# A nanobody against an HPt domain-containing protein

The target was an HPt (histidine-containing phosphotransfer) domain-containing protein from Desulfonatronum thiosulfatophilum.

Target sequence: MAPNLLENTQTDQAVSAVFDREGLLRRLMGDEEMVFSIMDMFLKTAAERISELNTRFEKNDMPAIWNEAHAIKGSALNAGFSAIAEVGVRLEQAAKEQDVAHISNLLIELERQYNLAQRFHRQQ

Starting nanobody, numbered sequentially: QVQLVESGGGLVQAGGSLRLSCAVSGRISSISQMGWFRQAPGKEREFVAGIVLITDRTYVADSAKGRFTISRDNAKNSVYLQMDSLKPEDTALYYCAASEYLRISLMKSPSVYDYWGQGTQVTVSS

Co-folded model of the target and the binder:
Amino acid sequence: MAPNLLENTQTDQAVSAVFDREGLLRRLMGDEEMVFSIMDMFLKTAAERISELNTRFEKNDMPAIWNEAHAIKGSALNAGFSAIAEVGVRLEQAAKEQDVAHISNLLIELERQYNLAQRFHRQQ
Amino acid sequence: QVQLVESGGGLVQAGGSLRLSCAVSGRISSISQMGWFRQAPGKEREFVAGIVLITDRTYVADSAKGRFTISRDNAKNSVYLQMDSLKPEDTALYYCAASEYLRISLMKSPSVYDYWGQGTQVTVSS
Repeated sequence: MAPNLLENTQTDQAVSAVFDREGLLRRLMGDEEMVFSIMDMFLKTAAERISELNTRFEKNDMPAIWNEAHAIKGSALNAGFSAIAEVGVRLEQAAKEQDVAHISNLLIELERQYNLAQRFHRQQ
Repeated sequence: QVQLVESGGGLVQAGGSLRLSCAVSGRISSISQMGWFRQAPGKEREFVAGIVLITDRTYVADSAKGRFTISRDNAKNSVYLQMDSLKPEDTALYYCAASEYLRISLMKSPSVYDYWGQGTQVTVSS
């Protein structure tokens, strides 16, 4: 099954809604190499946390899910990956509500947003 | 774009061990996760083990937990399935699979894997 990130015809403007590269670049005083490094490090760290989220979900460990979602939210905001951060917010809430079905769907969405971010990072 | 070739299958007595290899070629850097699946005659293809390549995190099906280990060797672009304490019910055609996408939540589903090998037969005799 191919990822259903967004159907066809996605524009550059729609791509930039996934993350705020220009905002990060501005905060880093135009340092392109630092921007690339921060994005690269965030994506590796996010993959670790997504792996941990899936493990904790299998164990029905709601406090751990909340903690991992909180960490992803914070690091994603700092790195400009607002779409990933938004899923993190929703995961925090779903964990508090112990909404197992919603968490399952949000993990799929988190992975979809990660794959979008990874693709754009590789294309740079 | 990516090609997968399994090897290491064969006939082994119950209680024995085998090590399967999956050689990966082509656009290797585009692969995010890999898995081993198996299919016995008349049955559905089922998940055996998986690995997330960027983190080296591994996952093993309950039926194989404690007996099978997935690992990789980046220098040889290969993923391995070490199978210990083999049982007759482990008899199956074993497939290596790869996905360009991180799909940990769906890792056990064959449908999320883009590339498949042709399989290697494992036969465990009583």

All structures and binding outcomes described here were computed, and none was measured.

## CDR1 and the start of CDR3

The first mutant carried S30D in the binder's CDR1, where the serine only grazed target R122. Predicted affinity was essentially unchanged, so the starting design stayed. The aspartate also just brushed R122, which suggested that a nearby opposite charge was not enough.

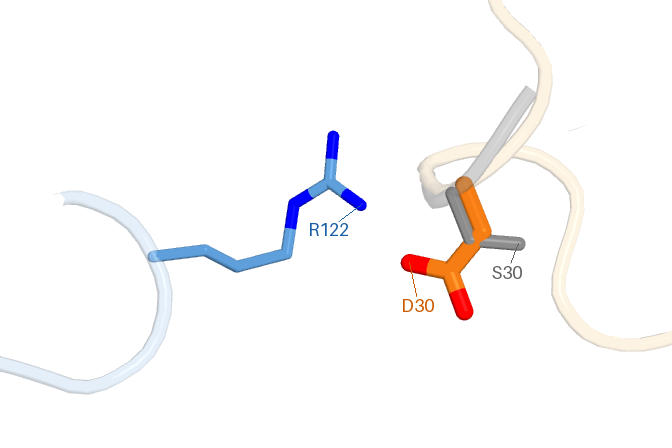
S30D beside target R122, with the old side chain in gray, the new one in orange and the target in blue. Only one of the repeated predictions is pictured each time, with dashes for its possible hydrogen bonds; the text goes by what most predictions agree on, which may be fewer bonds.

The next mutant, S30D+Y101N, combined that replacement with one in CDR3, where Y101 lay against target N115. It ranked higher and became the best design so far. N101 kept the N115 contact and hydrogen-bonded to target R119, while D30 made a backbone hydrogen bond with target R122. Since S30D alone had been neutral, the gain probably depended on the asparagine, whose amide can accept a hydrogen bond from arginine.

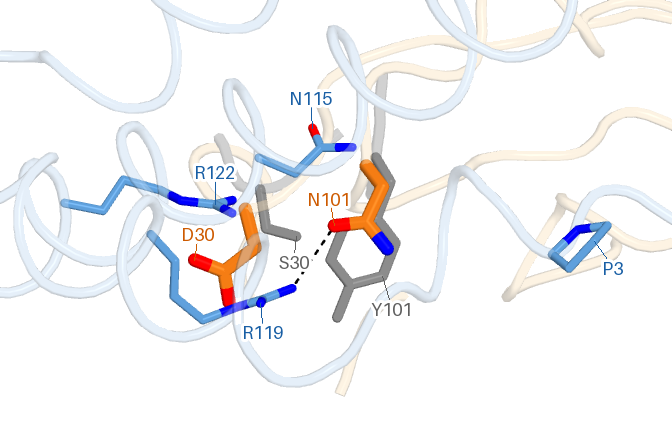
S30D+Y101N with target N115, R119 and R122.

T55E+N101P+I104F replaced binder T55, which rested on target A47 and E48; N101, which met target N115 and R119; and I104, which sat against target I50, S51 and N54. The predicted effect was strongly negative. No reliable binding pose emerged, so charge repulsion, proline's rigidity and phenylalanine's bulk all remained possible causes.

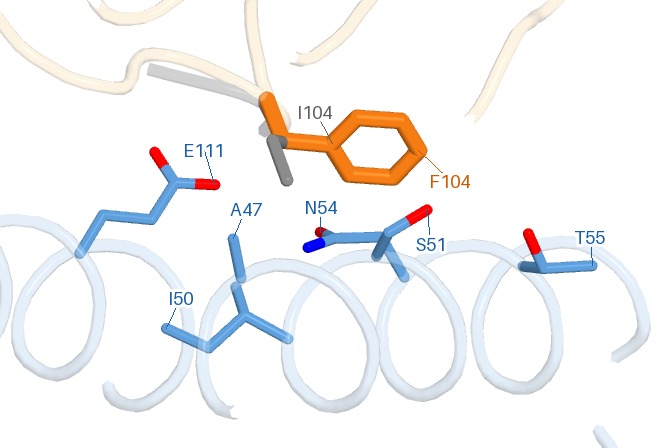
I104F among target I50, S51 and N54.

N101S shortened the binder side chain that touched target N115 and bonded to R119. Predicted affinity decreased, and N101 was retained. Serine hardly reached N115 and made no bond to R119, probably because it was too short.

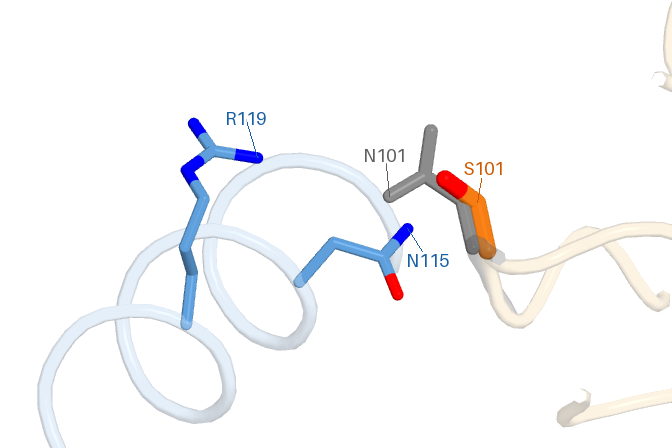
N101S with target N115 and R119.

In D30W+L102I, the binder's aspartate had made a backbone bond with target R122, and its leucine had nestled against target A47, I50 and Y114, with a backbone bond to N115. The pair ranked far lower. Both backbone bonds survived and W30 leaned on R122, but I102 lost A47 and I50. Isoleucine's branching near the backbone may have fitted this nonpolar patch poorly, although the tryptophan could also have been responsible.

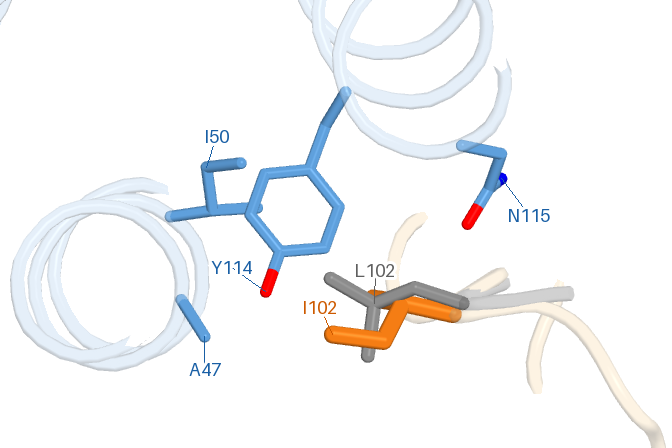
L102I with target A47, I50, Y114 and N115.

## The rim of the interface

T55N altered a CDR2 threonine that lay against target A47 and E48. The predicted effect was neutral, and the replacement was not adopted. N55 hydrogen-bonded to target E48 and S51, while binder I54 picked up the A47 contact. Polar groups must shed water to pair up, which may have offset the new bonds.

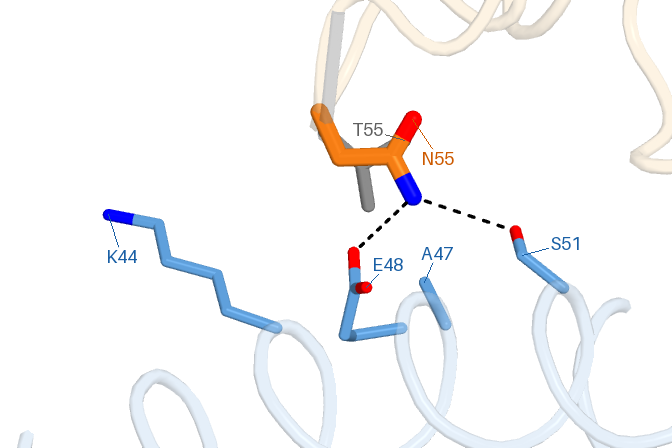
T55N with target A47, E48 and S51.

R103S removed a long, charged CDR3 side chain that only skimmed target E111 and N115. It was computed to be favorable and was carried forward. The serine made just a glancing contact with E111, so the contacts did not explain the gain.

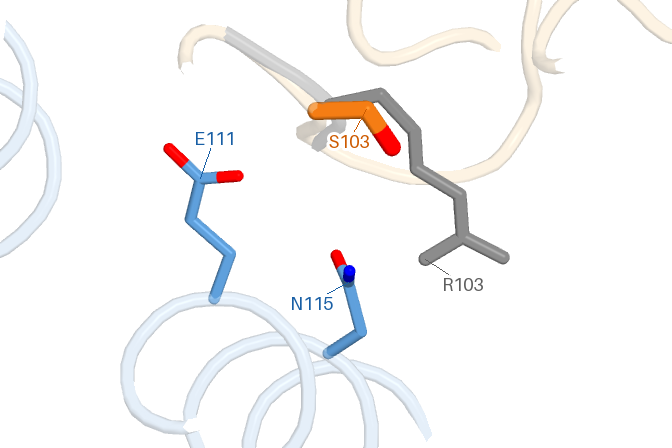
R103S near target E111 and N115.

I28T changed a CDR1 residue that had no lasting contact with the target. The mutant ranked about level with the best design so far and was set aside. Threonine did not engage the target either, which probably explained the tie.

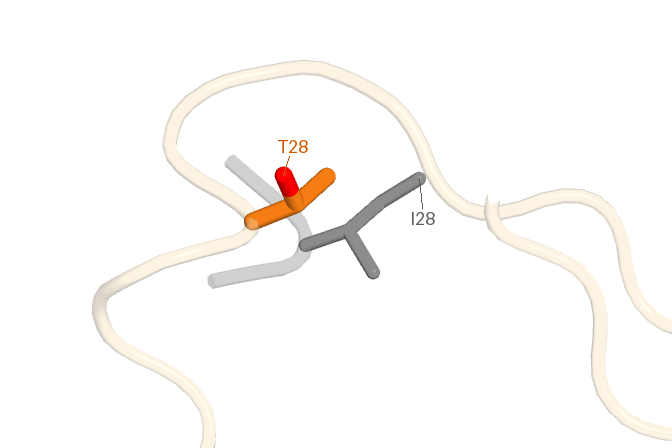
I28T, with no target residue close enough to draw.

## The core contacts of CDR2 and CDR3

R57K+S105L+K108G spanned two binder loops. R57 had formed salt bridges with target E48 and E52 and lain along S51, S105 had hydrogen-bonded to target N54 and E111, and K108 had no stable partner. Predicted affinity decreased sharply, and the binder could not be placed with confidence. Disruption of the polar contacts at 57 or 105 was plausible, but no replacement could be singled out.

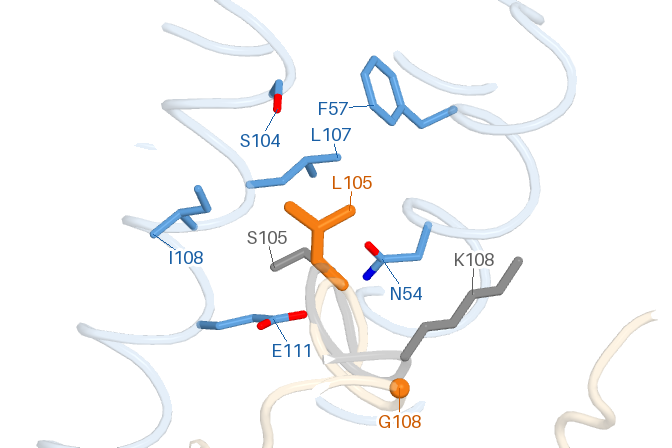
S105L+K108G with target N54, L107, I108 and E111.

R57N+L102H exchanged both the binder arginine paired with target E48 and E52 and the leucine seated on target A47, I50 and Y114. It was computed to be highly unfavorable and gave no dependable pose. Losing the positive charge, putting a polar ring on a nonpolar patch, or both could have accounted for this.

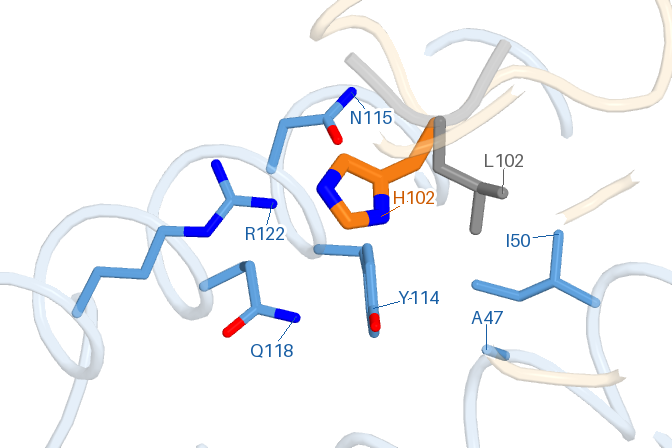
L102H laid onto the earlier design's pose, with target A47, I50, Y114 and N115.

L102T changed only the binder leucine on target A47, I50 and Y114. The mutant ranked far below the best design so far, and its pose was uncertain. This isolated position 102 as sensitive: threonine, which is smaller, more polar and branched like isoleucine, probably could not cover the patch.

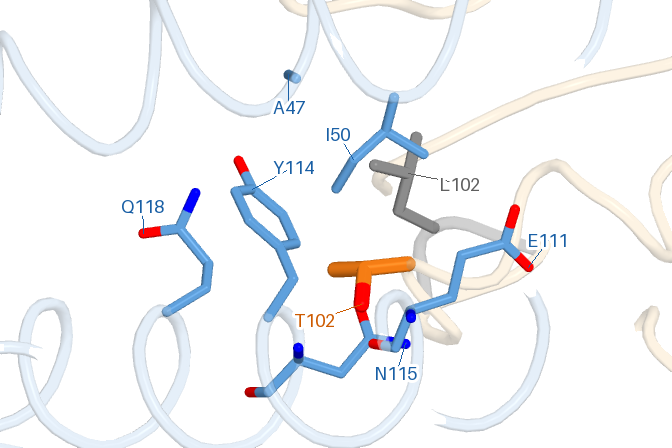
L102T overlaid on the earlier design's pose, with target A47, I50 and Y114.

R57K+S103R+I104L replaced the binder's partner for target E48 and E52, the serine grazing target E111, and the isoleucine against target I50, S51 and N54. The predicted effect was large and negative, with no trustworthy pose. S103R undid an earlier gain, and the other two replacements changed shape while keeping charge or hydrophobicity. Their separate shares were unknown.

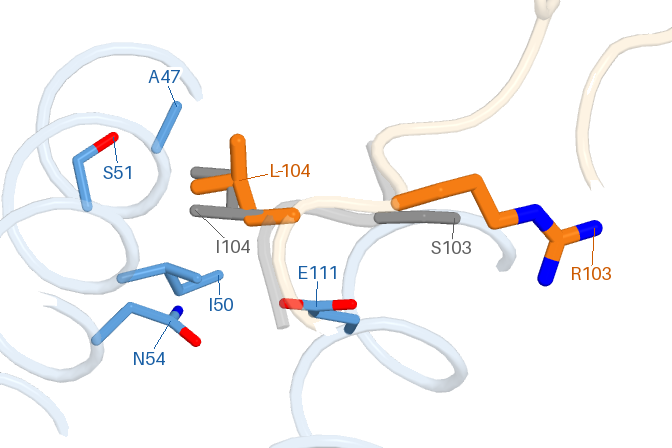
S103R+I104L with target I50, S51, N54 and E111.

## CDR2 and the neighboring loops

D56E lengthened a CDR2 side chain that had no consistent target contact. Predicted affinity held steady, and D56 stayed. The glutamate found no partner either, so the extra length apparently mattered little.

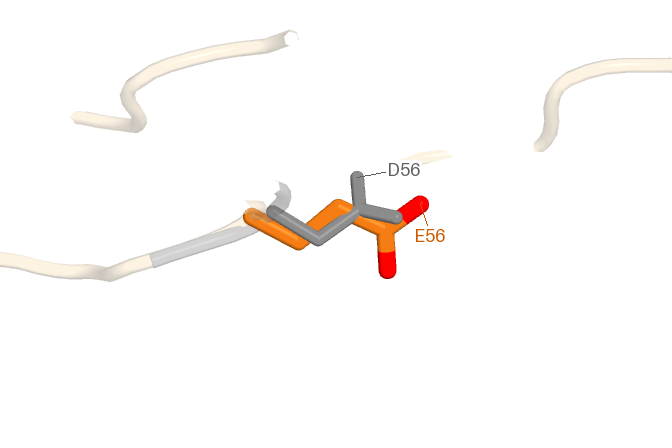
D56E, with no target residue near enough to show.

V52L enlarged a binder residue at the edge of target S51. It ranked about the same and was not kept. Leucine still only brushed S51, and binder L102 lost its contact with target I50, suggesting that this one contact could be spared.

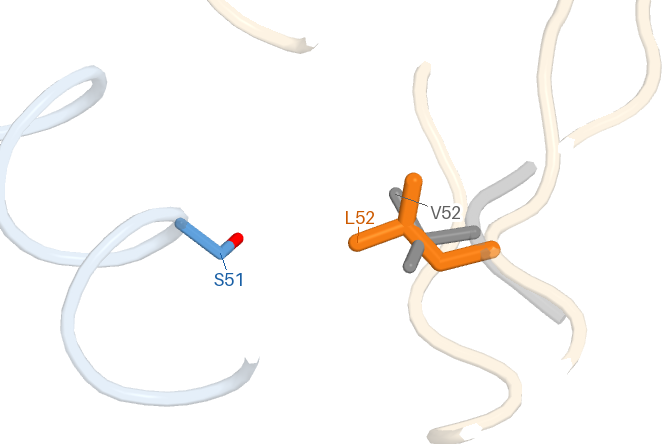
V52L beside target S51.

In I54V+S103A+S105R, binder I54 had rested on target K44, S103 had grazed target E111, and S105 had bonded to target N54 and E111. The combination was computed to be unfavorable. R105 formed a salt bridge with target E58 and spread over N54, F57, L107, I108 and E111, but of serine's hydrogen bonds it kept only the backbone bond to E111. V54 scarcely reached the target. The broader contact may not have repaid these losses, though the replacements were not tested separately.

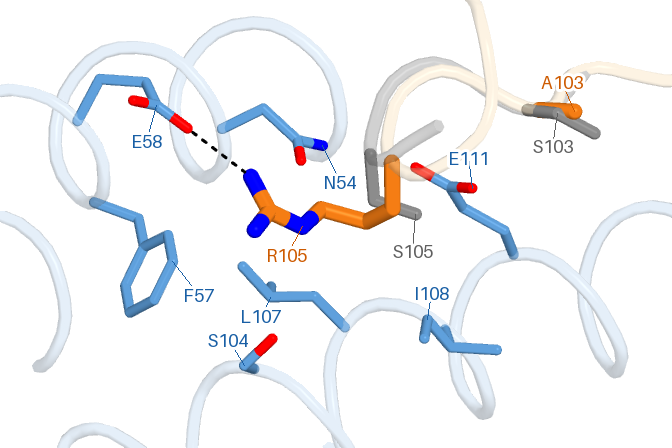
S103A+S105R with target N54, F57, E58, I108 and E111.

R57F put an aromatic ring in place of the binder arginine that bridged target E48 and E52. Predicted affinity decreased steeply. F57 touched only target S51; elsewhere, binder L106 gained contact with target I108, and binder D30 lost its bond to target R122. The likeliest cause was the loss of the salt bridges, which an uncharged ring cannot form.

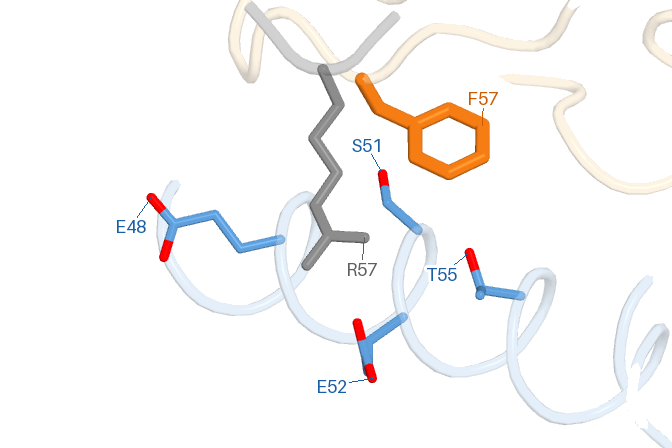
R57F with target E48, S51 and E52.

S29D+S32D+T55N replaced binder S29, which skimmed target R122; S32, which hydrogen-bonded to it; and T55, which lay on target A47 and E48. The predicted effect was positive, and all three were kept. D32 formed a salt bridge with R122, D29 remained marginal, and binder D30 lost its backbone bond. N55 again bonded to target E48 and S51, with binder I54 reaching A47. As T55N alone had been neutral on an earlier design, the salt bridge was a plausible explanation, but S32D was never isolated.

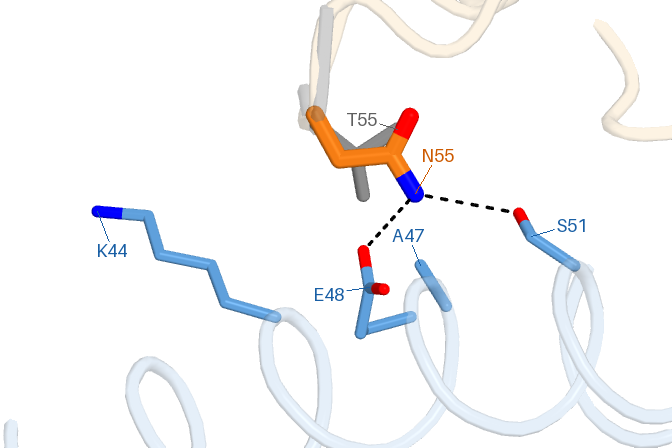
T55N with target K44, A47, E48 and S51.

## The interface as a whole

The best design overall carried S29D+S30D+S32D+T55N+Y101N+R103S. It ranked far higher than the start, and its interface was predicted with confidence.

Final sequence: QVQLVESGGGLVQAGGSLRLSCAVSGRIDDIDQMGWFRQAPGKEREFVAGIVLINDRTYVADSAKGRFTISRDNAKNSVYLQMDSLKPEDTALYYCAASENLSISLMKSPSVYDYWGQGTQVTVSS

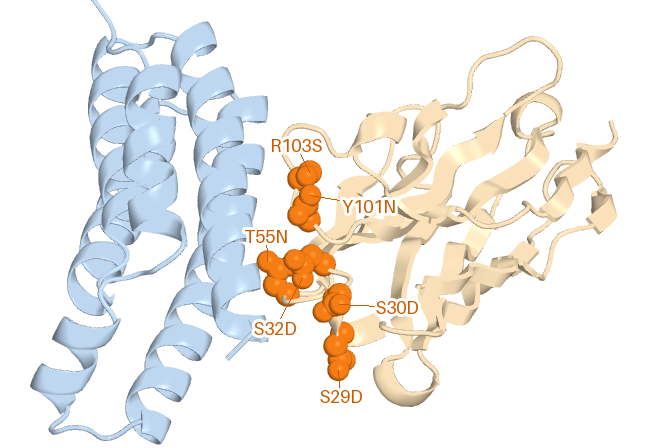
The final complex, with the target in pale blue, the binder in pale orange and the side chains that differ from the start as orange spheres.

The predictions favored a nonpolar center flanked by polar contacts. In the center, binder L102 covered target A47, I50 and Y114, and binder I104 lay against target I50, S51 and N54. Around them, the favored binder residues were a positively charged arginine at 57 for target E48 and E52, an asparagine at 101 that reached target R119, and a serine in place of arginine at 103. With less direct support, the predictions also favored an acidic residue at 32 for target R122, a small hydrogen-bonding serine at 105 for target N54 and E111, and isoleucine at 54 against target K44. Binder position 55 accepted threonine or asparagine.

The clearest things to avoid were an uncharged ring at 57, a small polar residue at 102 and a shortened side chain at 101. Every mutant that altered binder I104 or S105 also ranked lower, though always alongside other replacements. The replacements tried at peripheral positions 28, 52 and 56 brought no predicted benefit.